# A nanobody against 2-phospho-L-lactate guanylyltransferase

## The target and its site

Our target was 2-phospho-L-lactate guanylyltransferase, an enzyme from Actinomycetota. The site was a mostly helical surface, where acidic and basic side chains lay alongside aliphatic and aromatic ones. Everything said here about structures and binding outcomes came from computational prediction, with nothing measured.

The target sequence: MASPWTAIVPFKGSVAAKSRLHALYGVDGEDWARAFLADIIESLRATPEIGKVILITGDSEISAWHQDAEVLMDQGEGLNEAISLGAGATSGPAIVIPADLATLTPADLSALLAEASSIPFGFVRDAAGDGTSLLFANSADLLMPRFGRDSATAHLAGGAVEVLAPLTLRLDIDDAISLVAASGGLRVHAKRLLALAKNFPSNE

The starting nanobody: QLQLVESGGGLVQAGGSMRLSCAASRNSANNAMGWHRQAPGKQRELVAKILYSKTLYADSVKGRFTISRDNTKNTVYLQMNSLKVEDTAVYYCAADNEDGFDSYWGQGTQVTVSS

Residues are numbered sequentially along each chain, without an antibody numbering scheme, and every edit was made in the binder.

At the start, the binder's CDR1 loop lay against target Trp65, Ala38 and His189. CDR2 reached from target Asp28 and Asp31 across to a hydrophobic patch formed by Leu193, Leu196 and Phe200, while CDR3 met target Arg192. We will compare each mutant with the best design up to that point, the current lead.

## CDR2 and the target's helices

The first mutant changed Leu56 to Val in CDR2, and computed binding went up. Like leucine, the shorter valine rested against target Leu196 and Phe200. Elsewhere, binder framework residue Leu46 reached target Phe200, and binder Asn27 gained a hydrogen bond to the backbone of target Ala64. A smaller hydrophobic group may have let the nanobody settle more comfortably. This mutant became the current lead.

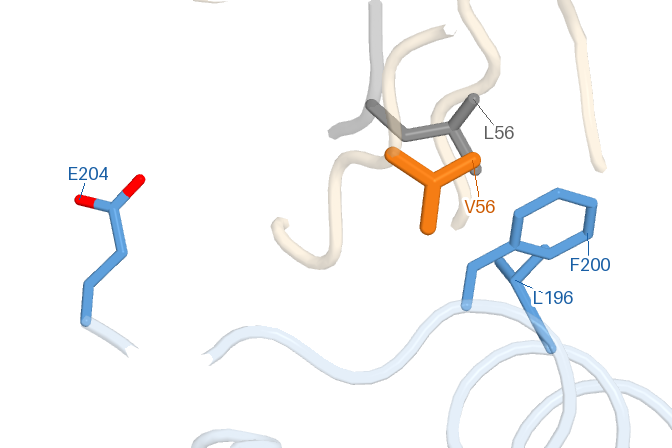
Leu56 to Val beside target Leu196 and Phe200, with the old side chain in gray, the new one in orange and target residues in blue. Throughout, dashed lines are the polar contacts of just the one model drawn; the text goes by what most predictions agree on, which may be fewer bonds.

Next came Tyr52 to Asn, in the same loop, which was predicted to bind far worse. The tyrosine had nestled against target Asp31, Arg34, Ala35 and Trp65, whereas the mutant could not be placed reliably on the target. A small polar amide probably could not replace the broad surface of the ring, and Tyr52 stayed.

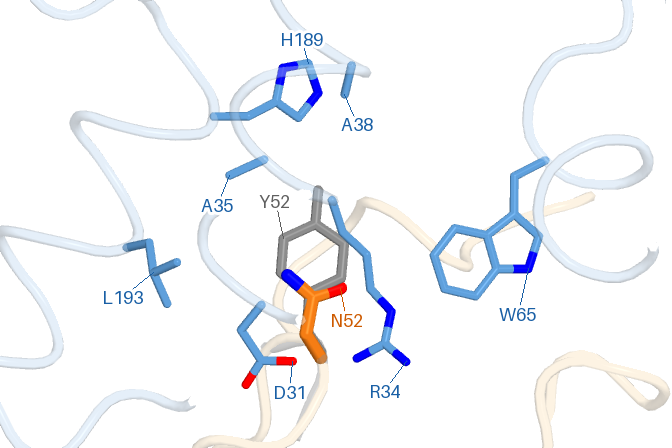
Tyr52 to Asn, laid onto the earlier design's pose, among target Asp31, Arg34, Ala35 and Trp65.

## CDR3 and target Arg192

Changing Asp96 to Ser in CDR3 was predicted to be harmless, leaving computed binding about level. Aspartate had formed a salt bridge with target Arg192. Serine still touched that arginine and offered a hydrogen bond instead, while binder Ala32 and the backbone of binder Asn97 also engaged it. Those contacts may have made up for the missing charge. The current lead kept Asp96.

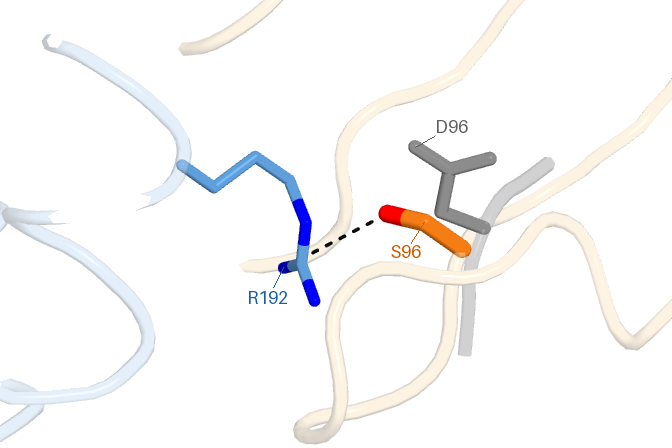
Asp96 to Ser next to target Arg192.

Further along CDR3, Gly100 to Trp was computed to be unfavorable. The glycine backbone had hydrogen-bonded to target Arg192. Tryptophan leaned against the arginine instead, and the backbone of binder Asn97 picked up a bond to it. Aromatic rings often pair well with arginine, but here the bulk may have strained the loop. The edit was dropped.

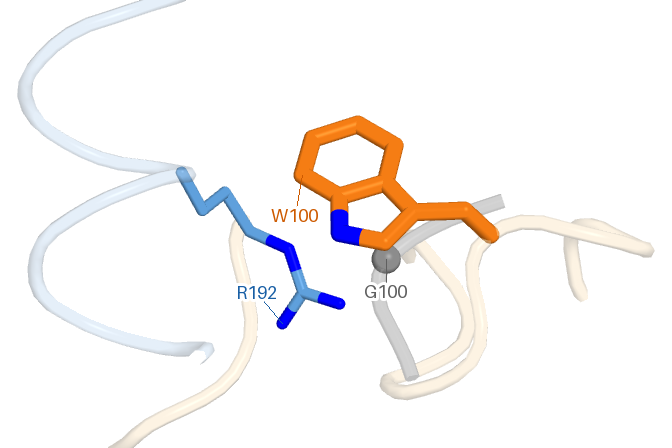
Gly100 to Trp, shown with target Arg192.

## The loops between target Trp65 and Phe200

One mutant combined Leu51 to Ile and Tyr52 to Trp in CDR2 with Asp99 to Ser in CDR3. The modelled interface deteriorated sharply. Binder Leu51 had touched target Arg192 and Leu193, Tyr52 had sat by target Trp65, and Asp99 had only grazed target Val188. With no dependable complex to inspect and all the edits arriving together, the blame could not be assigned.

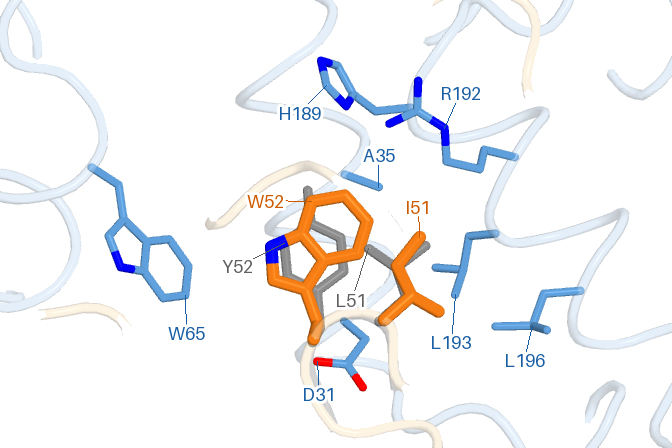
Tyr52 to Trp and Leu51 to Ile near target Asp31, Trp65, Arg192 and Leu193.

With Tyr52 to Leu alone, computed binding went down steeply. Where tyrosine had spanned target Asp31, Arg34, Ala35 and Trp65, leucine gave no trustworthy arrangement. Hydrophobicity by itself was apparently insufficient, perhaps because leucine lacks the flat face, reach and hydroxyl of tyrosine.

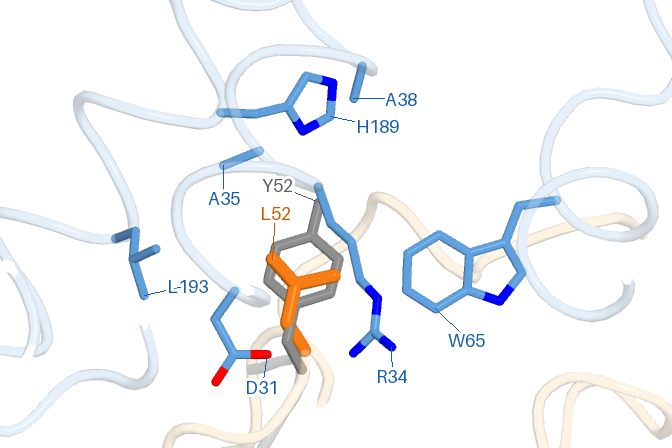
Tyr52 to Leu, surrounded by target Asp31, Arg34, Ala35 and Trp65.

Ser28 to Ile and Ala29 to Gly in CDR1 came together with Val56 to Ala in CDR2, and this mutant was predicted to bind better. Binder position 28 had no lasting contact before or after. Gly29 only brushed target Trp65, where alanine had rested against it, but binder Asn27 and Asn30 now lay against that tryptophan, with Asn30 also bonding to its backbone. Binder Ala56 still reached target Leu196 and Phe200.

The hydrogen bonds from binder Asn27 to target Ala64 and from binder Gly100 to target Arg192 disappeared, so neither seemed essential. Smaller side chains may have let their neighbors fit more closely, though no single edit could take the credit. All three passed into the current lead.

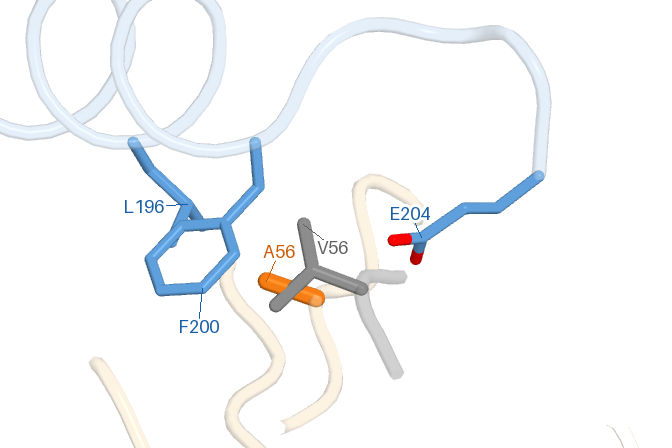
Val56 to Ala beside target Leu196 and Phe200.

## CDR2 around target Asp31

On that background, Tyr52 to Ala was predicted to be very harmful. Trimming the side chain to a methyl group removed the ring that had lain between target Asp31, Arg34, Ala35 and Trp65, and the nanobody found no convincing position. The edit probably left a gap there, and it was discarded.

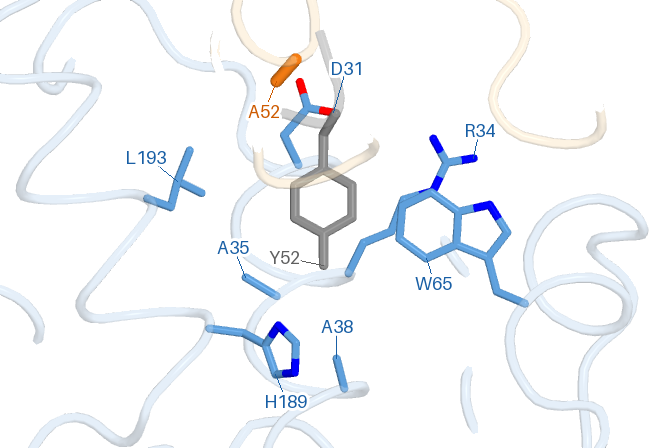
Tyr52 to Ala with target Asp31, Arg34, Ala35 and Trp65.

Tyr52 to His was computed to be strongly unfavorable. In place of tyrosine's contacts with those same target residues, there was no well-defined complex. Histidine is aromatic, but smaller and more polar, which suggested that simply having a ring was not enough.

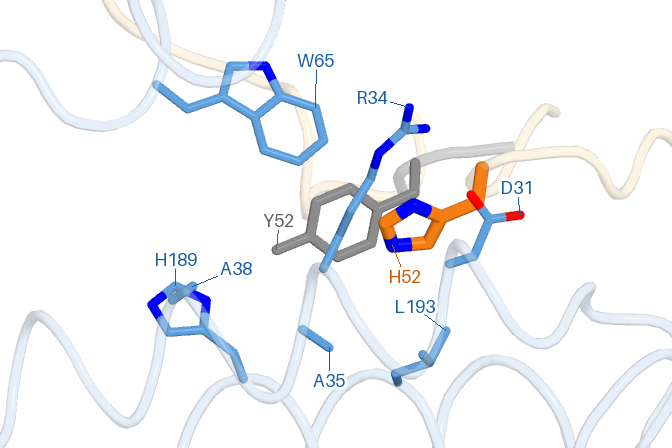
Tyr52 to His amid target Asp31, Arg34, Ala35 and Trp65.

When Lys54 was changed to Ile, computed binding went down. Lysine had stretched along target Val27, Leu193, Leu196 and Ala197, with its backbone hydrogen-bonded to target Asp31. Isoleucine kept the valine and leucine contacts but lost Ala197 and the hydrogen bond, and CDR1 contacts shifted too. Lysine's long carbon chain can serve as a flexible hydrophobic arm, which a shorter, branched residue may have imitated poorly. Lys54 stayed.

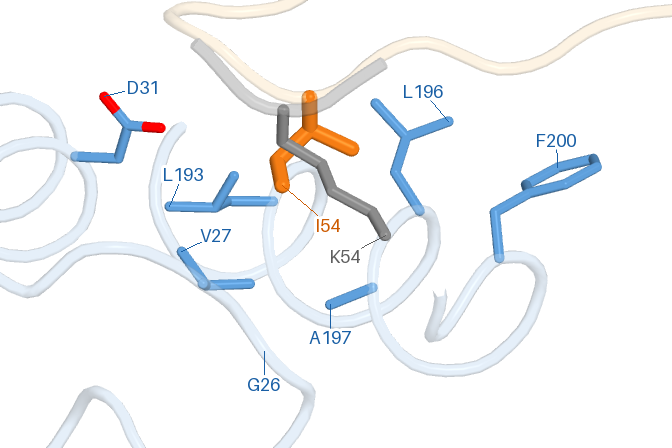
Lys54 to Ile near target Val27, Asp31, Leu193, Leu196 and Ala197.

## CDR3, CDR2 and the helix carrying target Arg192

At the base of CDR3, Ser103 to Gly was predicted to be helpful. Neither residue made a persistent contact with the target, so the effect was presumably indirect. Binder Phe101 gained a contact with target Arg192, binder Asn30 met target Ala38, and binder Lys54 formed a hydrogen bond to the backbone of target Gly26. Glycine's backbone freedom may have eased the seating of the loops. This mutant became the current lead.

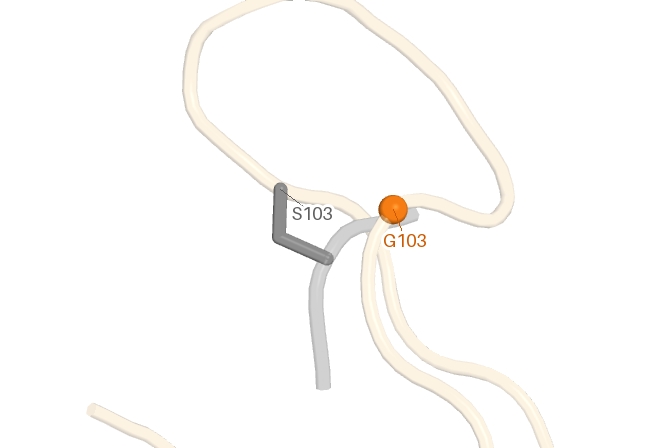
Ser103 to Gly, with no target residue close enough to be drawn.

Another mutant carried Leu51 to Ile, Tyr52 to Phe and Ser53 to Arg, all in CDR2, and it was predicted to bind far worse. The original stretch had touched target Arg192 and Leu193, filled the space beside target Trp65, and hydrogen-bonded through Ser53 to target Asp28 and Asp31. The new one yielded no reliable complex. Altered branching, the missing hydroxyl or arginine's bulk could each have contributed, so phenylalanine could not be judged on its own.

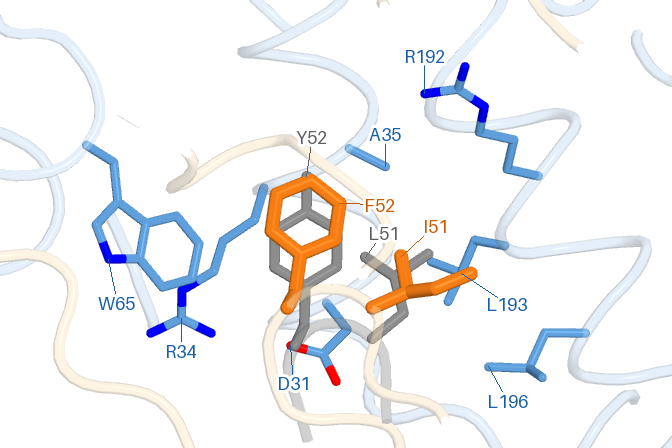
Tyr52 to Phe and Leu51 to Ile with target Asp31, Trp65, Arg192 and Leu193.

Ala56 to Tyr in CDR2 was then combined with Asp96 to Trp and Asn97 to Glu in CDR3. Computed binding went down a long way. Binder Ala56 had touched target Phe200, while binder Asp96 and Asn97 had held target Arg192 through a salt bridge and a backbone hydrogen bond. The mutant's placement was too uncertain to read. The large rings might have crowded the interface, but that was only an inference, and none of these edits was kept.

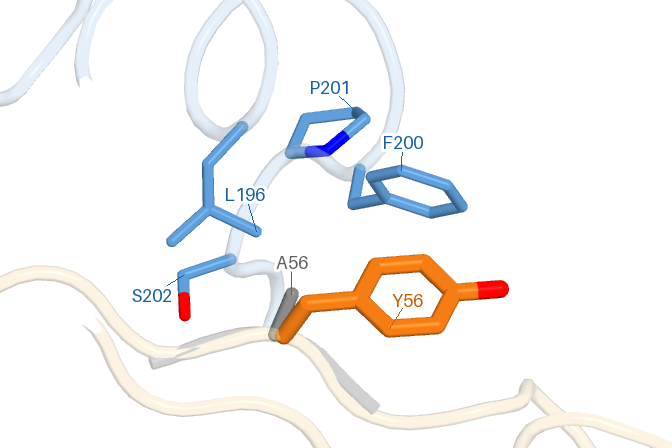
Ala56 to Tyr, laid onto the earlier design's pose, near target Leu196, Phe200, Pro201 and Ser202.

## CDR1 and CDR2 around target Trp65

With Gly29 to Ile in CDR1, the modelled interface deteriorated greatly. Isoleucine pressed against target Trp65, which glycine had hardly reached. Binder Asn30 gave up target Ala38 and gained a backbone hydrogen bond to target Arg192, while binder Phe101 lost its contact with that arginine. Alanine and glycine had both been accommodated here, so the bulkier residue may have made its own contact at the expense of the wider fit. Gly29 was retained.

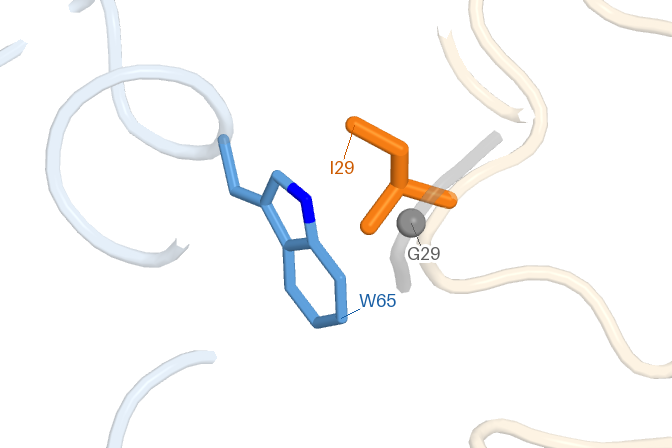
Gly29 to Ile next to target Trp65.

Asn27 to Gly in CDR1, together with Ser53 to Lys and Thr55 to Ser in CDR2, was computed to be highly unfavorable. Binder position 27 lost its contact with target Trp65, and position 55 had no stable partner either way. Binder Lys53 kept the backbone bond to target Asp31 and gained a salt bridge with target Glu30. However, it gave up serine's side-chain hydrogen bonds to target Asp28 and Asp31 and brought a positive charge near target Arg34. That trade was a plausible cause, although it was never tested alone.

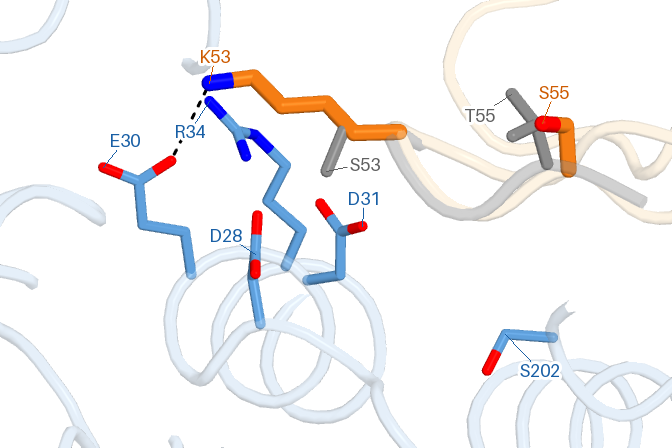
Ser53 to Lys and Thr55 to Ser near target Asp28, Glu30, Asp31 and Arg34.

A mutant with Asn30 to Arg and Ala32 to Ser in CDR1, plus Gly100 to Asn in CDR3, was predicted to bind worse. Binder Arg30 preserved the hydrogen bond to the backbone of target Trp65. It exchanged contact with target Ala38 for contacts with target Trp65 and His66, including a hydrogen bond to the histidine. The other edited positions had little or no contact before or after. These changes did not clearly explain the decline, and the current lead stood.

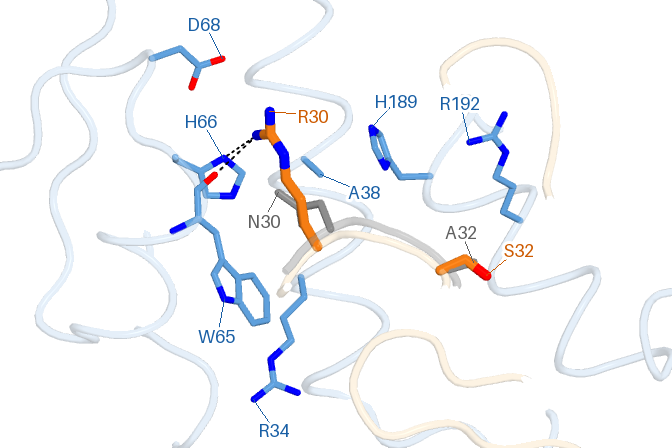
Asn30 to Arg and Ala32 to Ser with target Ala38, Trp65, His66 and Arg192.

In CDR2, Tyr52 to Asp was predicted to be severely harmful. Tyrosine's fit against target Asp31, Arg34, Ala35 and Trp65 gave way to a complex that could not be modelled with confidence. Losing the large ring was the likely problem, possibly compounded by repulsion from target Asp31.

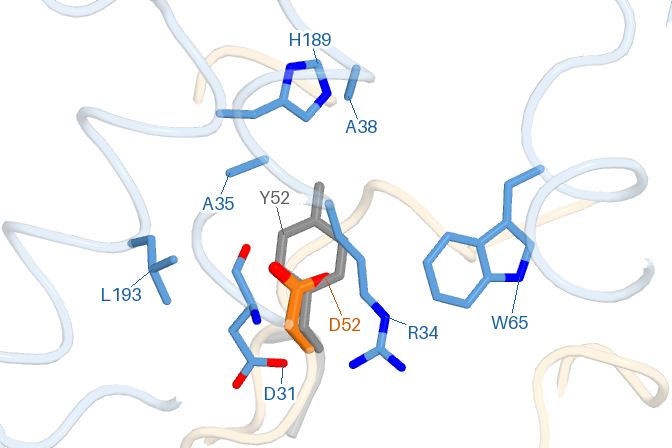
Tyr52 to Asp, laid onto the earlier design's pose, among target Asp31, Arg34, Ala35 and Trp65.

## The whole interface

The best design overall was the lead that emerged with Ser103 to Gly, and it was predicted to bind far better than the start, in a confidently modelled complex. Its other differences from the start were Ser28 to Ile, Ala29 to Gly and Leu56 to Ala, the last by way of valine.

Its sequence: QLQLVESGGGLVQAGGSMRLSCAASRNIGNNAMGWHRQAPGKQRELVAKILYSKTAYADSVKGRFTISRDNTKNTVYLQMNSLKVEDTAVYYCAADNEDGFDGYWGQGTQVTVSS

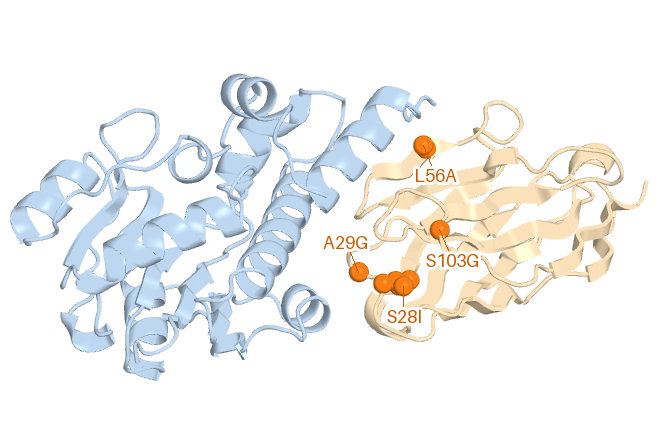
The whole final complex, with the target in pale blue, the binder in pale orange and the side chains that differ from the start as orange spheres.

So what did this target want from a binder? The predictions favored an interface centered on CDR2, with Tyr52 against target Asp31, Arg34, Ala35 and Trp65. Beside it, the favored design had a small hydrogen-bonding Ser53 for target Asp28 and Asp31, a hydrophobic Leu51 against target Arg192 and Leu193, and a long, flexible Lys54 that crossed the hydrophobic patch and bonded to the backbone of target Gly26.

Around that center, the predictions favored small residues: valine or alanine at binder position 56, and glycine at 29 and 103. Binder Asn27 and Asn30 engaged target Trp65, while binder Asp96, Asn97 and Phe101 gathered around target Arg192. At position 96, a hydrogen-bonding serine served about as well as the charged aspartate.

Above all, the predictions argued against replacing binder Tyr52. Asn, Leu, Ala, His and Asp each fared far worse alone, and Phe and Trp appeared only in combinations that did likewise. They also disfavored bulk at binder positions 29 and 100, isoleucine at 54 and, less certainly, long positive side chains at 53 or large rings at 56 and 96.